User: The target is a UPF0033 domain-containing protein: MKADKKINIKGLVCPYTFVKAKLAVEDMEVGQVLEILLDYEEALRSIPKSMEDHGQKVLKVEKINDTDWILVIRKEKE

The starting antibody Fv, numbered sequentially along each chain, is: VH: QVQLQESGPGLVKPSQTLSLTCSFSGFSLSNNYYQDGWIRQPSGKGLEWLAYIFLDVIIKYNPSLKSRLTISKDTSKNQVSLKITSVTAADTAVYFCARAINYYFVYWGQGTLVTVSS VL: DIQMTQSTSSLSASVGDRVTITCRASQRINNELAWYQQKPGKAVKLLIYYASSLASGVPSRFSGSGSGTDYTLTISSLQQEDFATYFCQQSFSSHPTFGQGTKLEIK

Backbone model:
């Protein structure tokens, strides 16, 4: 999946993880894909849950090493 | 080897609650990167998605059945369960549990027949 | 919800034939579509994901194609074990939906 926007939130904790993800999606057009690199396990649930609650779709969650994940989200609503 | 096994009542009377359990073996349900859920098939008909749990915190239901469905997950038992309230003959079907990777259902149980009859 | 339509409910063919099964979505789905095979007494099997990607362990005679709203499953040279029912499923929305199925029969 080719991303239209990528952000790196490694080393951040709540609420900065959520704020950066939210702002990134708000700057995107409907249909665009955001890729998020993160290493904070709580954000792995809170960001996807918040995105789905606001009508966006979590396309993929992938663990890439012992500490890091990639989260892929498609913006579906303004 | 990954294996899903449905367990259900076989026969349920109309207006009762249908309860189904899916037991997972070969990997842990504590890995929550999958959509784990239920799909049914009435005799001679197509597949109908019912519900899934994703990331332990995201639950989705088929909108046409939403008010009657409850899905739950017990990671300590490696089980995913489904309840359907107020069943009718229209709920007679083979019920499959399934695990999806990125919304593609890769692992399926063998299915269990549930008949709703007086 | 996104409706998936398989206009052909059954299809007769012989071993060795090239077979094409079609599926149409009620809206564009960005190639986010799967094909499944169902045989009596066996678990349902994923054949194709993301419209054209072959699932693990699936023979290369199976292929998927299409874009937008129109998708196809092709079996290039039909084998005895390929007589089954085939379903498409959209993965674009958070509410998966399936086509009605196309039963592939001998002759």
């Amino acid at each position: 999946m080719k991303a239209d926007k990528k952000i790196n939130i490694k080393g951040l904790v709540c609420p900065y993880t959520f704020v950066k993800a939210k702002l990134a999606v708000e700057d995107m057009e409907v249909g665009q894909v955001l890729e998020i690199l993160l290493d904070y396990e709580e954000a792995l649930r809170s960001i996807p849950k918040s995105m789905e609650d606001h009508g966006q779709k979590v396309l993929k969650v992938e663990k890439i090493n012992d500490t890091d994940w990639i989260l892929v989200i498609r913006k579906e609503k303004e | 080897q990954v294996q899903l096994q449905e367990s259900g009542p076989g026969l349920v009377k109309p207006s009762q609650t249908l309860s189904l359990t899916c037991s997972f073996s070969g990997f842990s349900l504590s890995n929550n990167y999958y959509q784990d859920g239920w799909i049914r098939q009435p005799s001679g008909k197509g597949l109908e998605w019912l519900a899934y749990i994703f990331l332990d915190v995201i639950i989705k239901y088929n909108p046409s059945l939403k008010s009657r469905l409850t899905i739950s997950k017990d990671t300590s038992k490696n089980q995913v369960s489904l309840k359907i309230t107020s069943v009718t003959a229209a709920d007679t079907a083979v019920y499959f549990c399934a695990r999806a990777i990125n919304y593609y259902f890769v692992y399926w149980g063998q299915g269990t027949l549930v008949t709703v009859s007086s | 919800d996104i409706q998936m339509t398989q206009s052909t409910s059954s299809l007769s063919a012989s071993v060795g034939d090239r077979v094409t099964i079609t599926c149409r979505a009620s809206q564009r789905i960005n190639n986010e579509l799967a094909w499944y095979q169902q045989k009596p007494g066996k678990a349902v099997k994923l054949l194709i994901y993301y419209a054209s990607s072959l699932a693990s362990g699936v023979p290369s005679r199976f292929s998927g194609s299409g874009s937008g709203t129109d998708y196809t499953l092709t079996i290039s040279s039909l084998q005895q074990e390929d007589f089954a029912t085939y379903f498409c499923q959209q993965s674009f929305s958070s509410h998966p939906t399936f086509g009605q199925g196309t039963k592939l029969e001998i002759k």

Advisor: All structures and binding outcomes here are computed predictions, not measurements.

User: VH Y33, in CDR-H1, rests against target L44, V61 and W69. Tell me whether Y33→E affects binding.

Advisor: It doesn't appear to in the prediction, so the start remains the running best. Glutamate only grazes target V61 and E62, and VH V57 loses its backbone hydrogen bond to target K49. The contacts don't explain why these losses are tolerated.

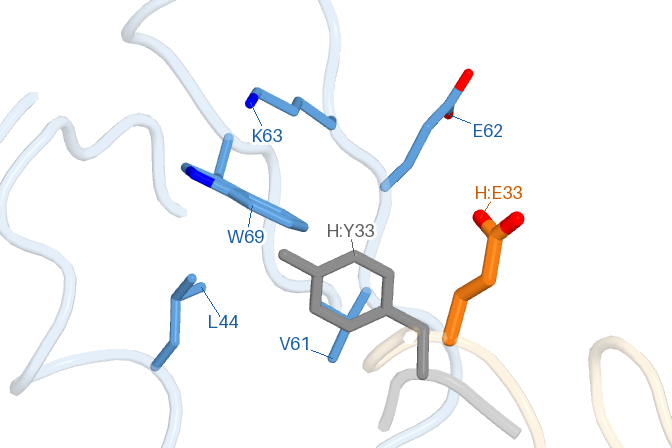
VH Y33→E, with the old side chain gray, the new one orange, and target L44, V61, E62, K63 and W69 blue. Dashes in these pictures mark polar contacts in a single prediction; the text goes by what most predictions agree on, which may be fewer bonds.

User: VH N102, in CDR-H3, lies against target K60. How does N102→D look for binding?

Advisor: Promising: predicted binding improves. Aspartate forms a salt bridge with that strand lysine, probably helping by adding a complementary charge without extra bulk. Although the VH V57 bond to target K49 disappears, this candidate becomes the running best.

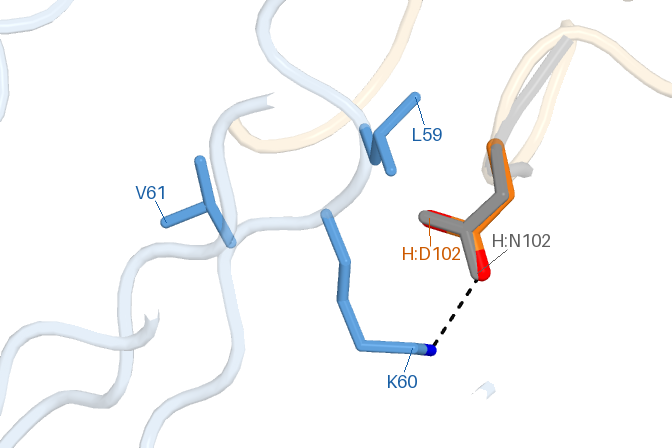
VH N102→D beside target L59, K60 and V61.

User: With VH D102 in place, VH Y33 touches target L44, V61 and W69 and hydrogen-bonds to W69. How would Y33→E change the interaction now?

Advisor: It likely wouldn't change predicted binding, so tyrosine stays. Glutamate touches target W69 and hydrogen-bonds to the K63 backbone, perhaps offsetting the missing ring. VH I58 loses contact with target K49.

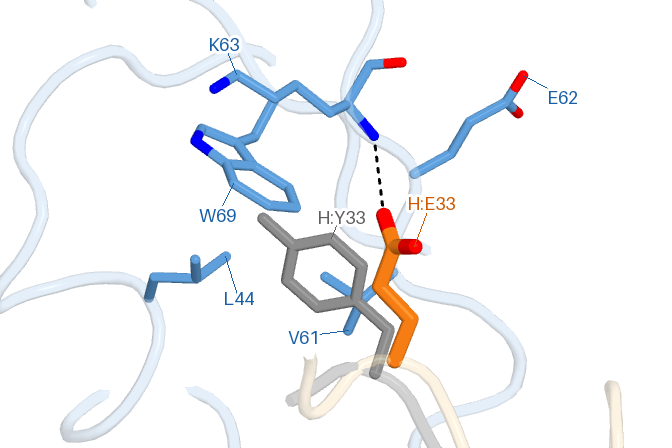
VH Y33→E among target L44, V61, E62, K63 and W69.

User: Is VH Y33→D, replacing that same ring, an upgrade or a downgrade?

Advisor: A predicted downgrade. Aspartate merely brushes target V61. Being shorter than glutamate, it may give up the ring's contacts without reaching a replacement partner.

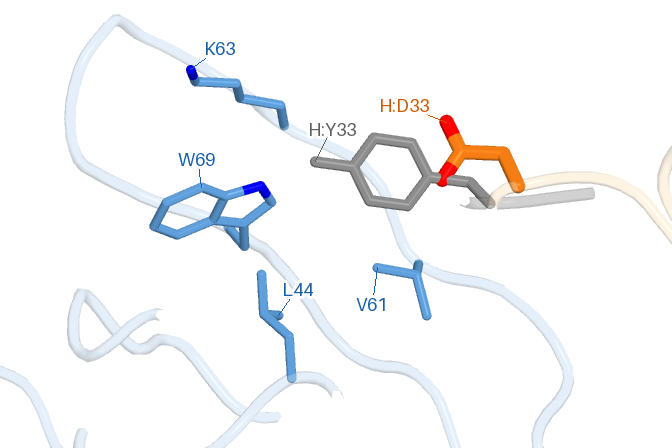
VH Y33→D with target L44, V61, K63 and W69.

User: VH Y103, in CDR-H3, lies along target strand residues K57, V58 and L59 and hydrogen-bonds to the V58 backbone. Does Y103→L improve binding, or is it a liability?

Advisor: It's predicted to be a severe liability. No reliable bound arrangement emerges, so the new contacts are unknown. Leucine lacks both the flat ring and the hydroxyl, which probably anchor the loop to this strand.

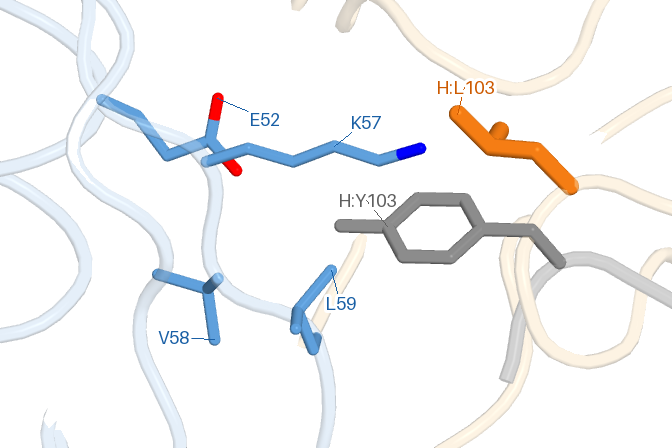
VH Y103→L with target E52, K57, V58 and L59.

User: VL F92, in CDR-L3, leans on target R74 and makes backbone hydrogen bonds to K57 and R74. Is the F92→Y candidate a stronger binder than the running best?

Advisor: No, it is predicted to be equivalent, and phenylalanine stays. Tyrosine keeps the same contacts, suggesting that its hydroxyl adds little.

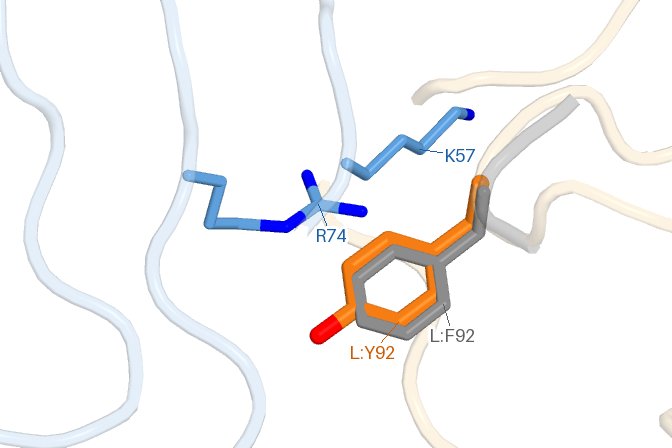
VL F92→Y beside target K57 and R74.

User: VH L55, in CDR-H2, nestles against target P48 on a helix and V61 on a strand. Tell me whether L55→Y affects binding.

Advisor: It seems to: predicted binding weakens sharply. The antibody can't be placed with confidence, so I can only infer that tyrosine is too bulky for this spot.

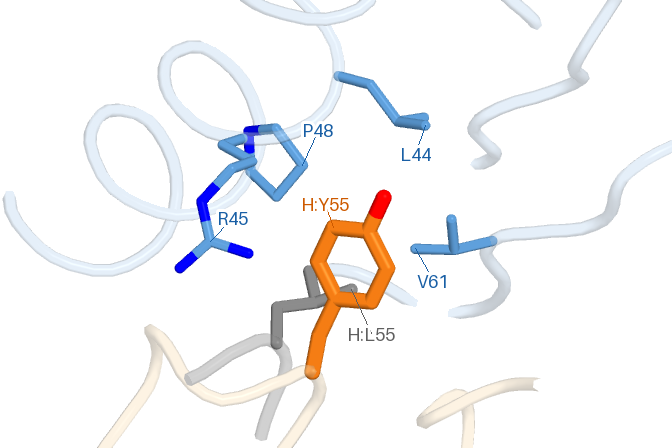
VH L55→Y with target L44, R45, P48 and V61.

User: VH I101, in CDR-H3, has no consistent contact with the target. How does I101→R look for binding?

Advisor: Promising: modelled binding improves, and R101 joins D102 in the running best. The arginine sits near target K60, where like charges would ordinarily repel, so the contacts don't explain the gain.

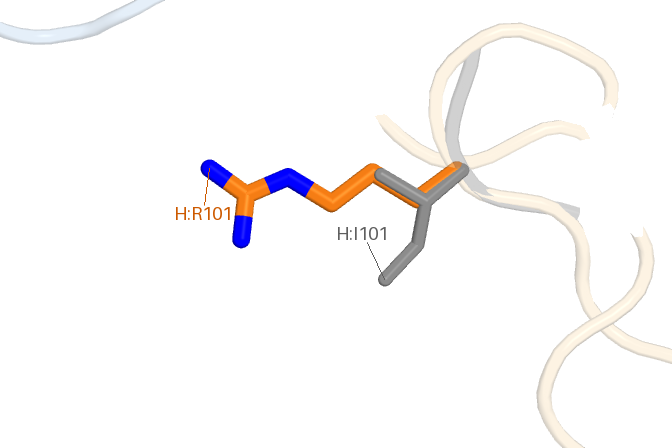
VH I101→R, with no target residue close enough to draw.

User: How would VH L55→N, replacing the leucine against target P48 and V61, change the interaction?

Advisor: It would be expected to weaken it. Asparagine hydrogen-bonds to the target L44 backbone, which probably doesn't repay the lost nonpolar packing. Elsewhere, VH Y33 gains contact with target E62 and K63 but loses its bond to W69, and VH Y103 no longer packs against target V58.

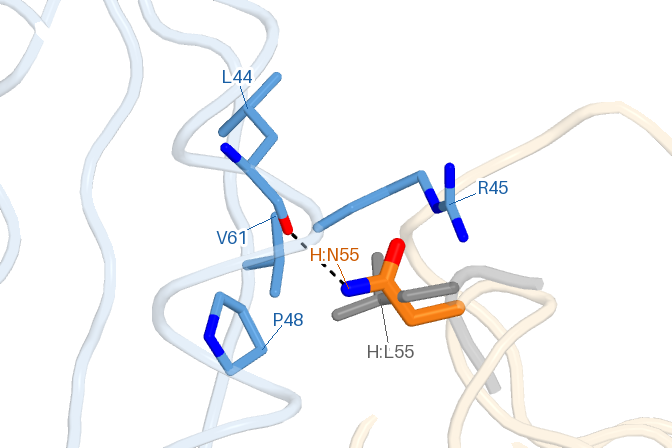
VH L55→N with target L44, R45, P48 and V61.

User: VH Y103 still covers target K57, V58 and L59 and bonds to the V58 backbone. Is Y103→F an upgrade or a downgrade?

Advisor: A downgrade in predicted binding. The ring still meets target K57 and L59, but both the bond and the packing with V58 vanish, suggesting that the hydroxyl matters. Packing also lapses between VH Y33 and target W69, and between VH I58 and target K49.

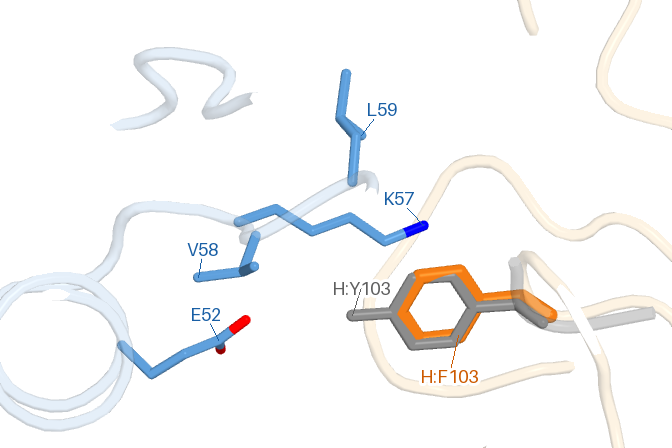
VH Y103→F with target E52, K57, V58 and L59.

User: VL F92 has its ring on target R74. Does F92→K improve binding, or is it a liability?

Advisor: It's a predicted liability. Lysine keeps the backbone bonds and the contact with target R74, and adds a salt bridge to target loop residue E76. Repulsion from R74 and the loss of the ring may outweigh that bridge.

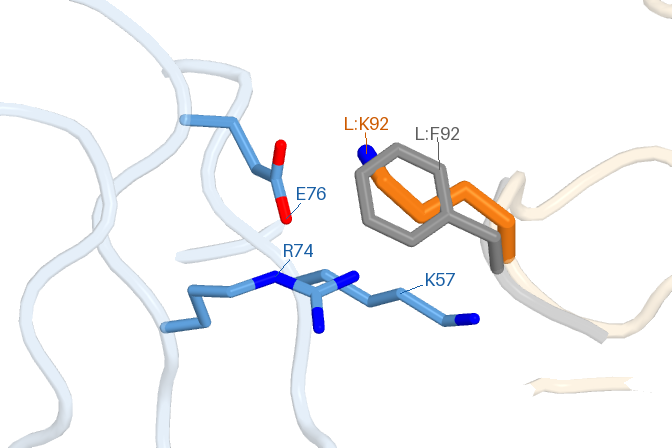
VL F92→K near target K57, R74 and E76.

User: VL F92→E puts a negative charge in place of that ring. Is this candidate a stronger binder than the running best?

Advisor: No, weaker as modelled. The backbone bonds persist, the new glutamate forms a salt bridge with target R74, and VL E32 gains one with target K57. However, the added charge lies near target E76. With both charges on this patch, a neutral ring seems to suit it better than either sign.

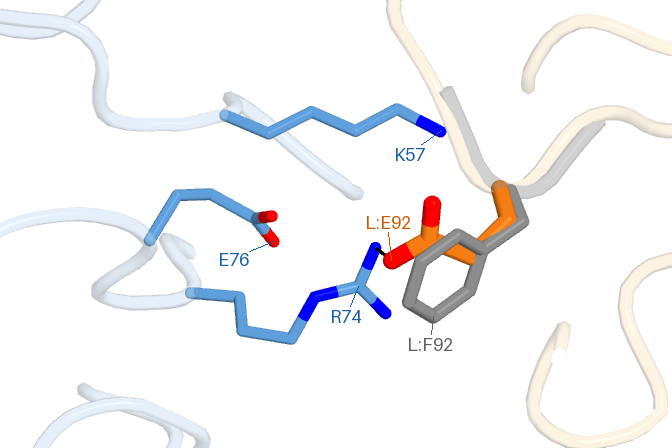
VL F92→E near target K57, R74 and E76.

User: VH I58, in CDR-H2, sits on target helix residues P48, K49 and E52. Tell me whether I58→H affects binding.

Advisor: It seems to: computed binding weakens greatly, and the complex is too uncertain to assign contacts. A flat, polar histidine may fit the helix surface poorly compared with branched, nonpolar isoleucine.

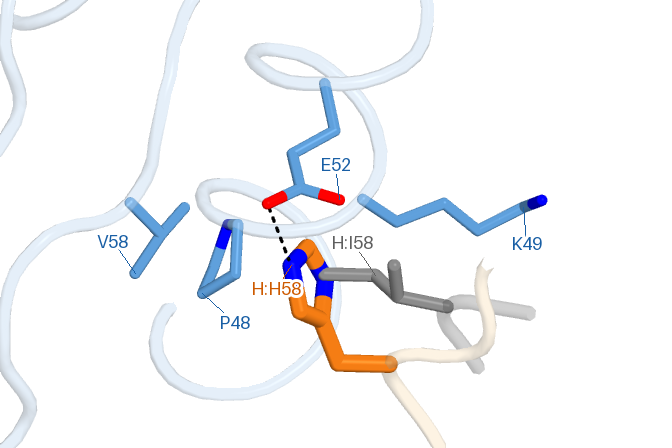
VH I58→H with target P48, K49, E52 and V58.

User: At that same helix contact, how does VH I58→K look for binding?

Advisor: Very poor; predicted binding deteriorates steeply, again without a dependable structure. Lysine could in principle pair with target E52, but it probably sacrifices compact packing and may be repelled by target K49.

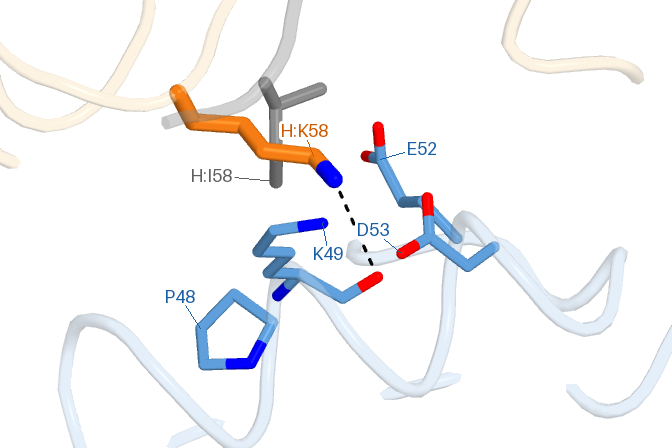
VH I58→K with target P48, K49, E52 and D53.

User: VH Y33 still touches target L44, V61 and W69, with a hydrogen bond to W69. How would Y33→E change the interaction with both VH R101 and D102 present?

Advisor: It would strengthen it, according to the prediction, and this candidate becomes the running best. Glutamate contacts target E62 and hydrogen-bonds to the K63 backbone. VH N32 now touches target W69, and both N32 and the VH L55 backbone hydrogen-bond to target R45, while VH I58 loses contact with target K49. Removing the ring may let the neighboring loops settle differently. The substitution is neutral without VH R101, so its benefit appears to depend on the surrounding sequence.

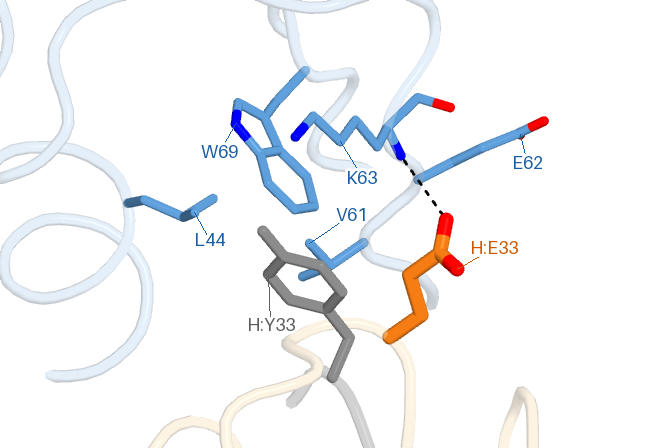
VH Y33→E among target L44, V61, E62, K63 and W69.

User: VL F92 retains its contact with target R74 and its backbone bonds to K57 and R74. In this setting, is F92→Y an upgrade or a downgrade?

Advisor: Neither; a sideways move in predicted binding, so phenylalanine stays. The contacts are unchanged, and the hydroxyl again seems to find no target partner.

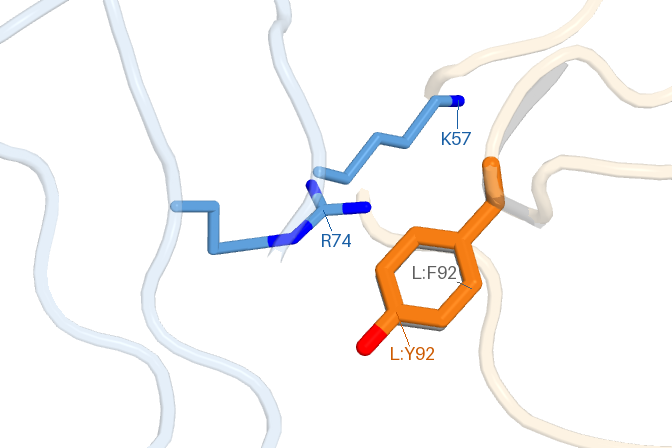
VL F92→Y beside target K57 and R74.

User: Which candidate is best overall?

Advisor: The one carrying VH Y33→E, I101→R and N102→D. It is predicted to bind far better than the start, with a confidently modelled interface: VH: QVQLQESGPGLVKPSQTLSLTCSFSGFSLSNNEYQDGWIRQPSGKGLEWLAYIFLDVIIKYNPSLKSRLTISKDTSKNQVSLKITSVTAADTAVYFCARARDYYFVYWGQGTLVTVSS VL: DIQMTQSTSSLSASVGDRVTITCRASQRINNELAWYQQKPGKAVKLLIYYASSLASGVPSRFSGSGSGTDYTLTISSLQQEDFATYFCQQSFSSHPTFGQGTKLEIK

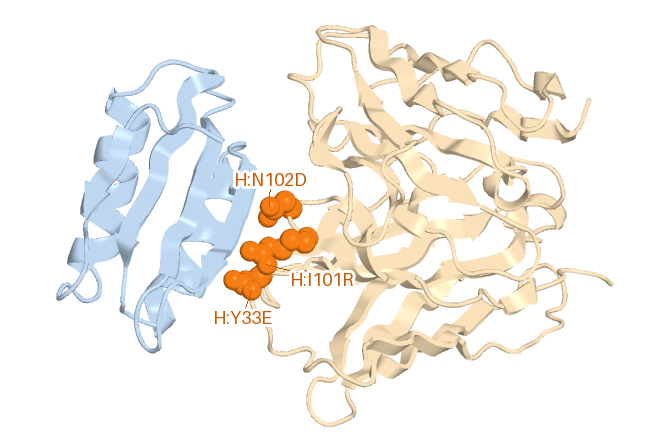
The whole final complex, with the target pale blue, the binder pale orange, and side chains that differ from the start as orange spheres.

User: What does this target want from a binder?

Advisor: Along the target's strands, the predictions favor tyrosine at VH 103, bonding to the V58 backbone, and aspartate at VH 102, pairing with target K60. Around target P48 they favor branched, nonpolar side chains: leucine at VH 55 and isoleucine at VH 58. At VL 92, phenylalanine or tyrosine suits target R74. They also favor arginine at VH 101, for unclear reasons, and in its company glutamate at VH 33.

The final model also has salt bridges from VH D56 to target R45, VH K60 to target E52 and VL E32 to target R74, plus backbone bonds from VL S91 and S93 to target K57, though no substitution tests them.

The predictions argue most strongly against leucine at VH 103, tyrosine at VH 55, and histidine or lysine at VH 58. They also disfavor phenylalanine at VH 103, aspartate at VH 33, asparagine at VH 55, and lysine or glutamate at VL 92. At those last two positions, they favor keeping nonpolar packing over trading it for a new hydrogen bond or salt bridge.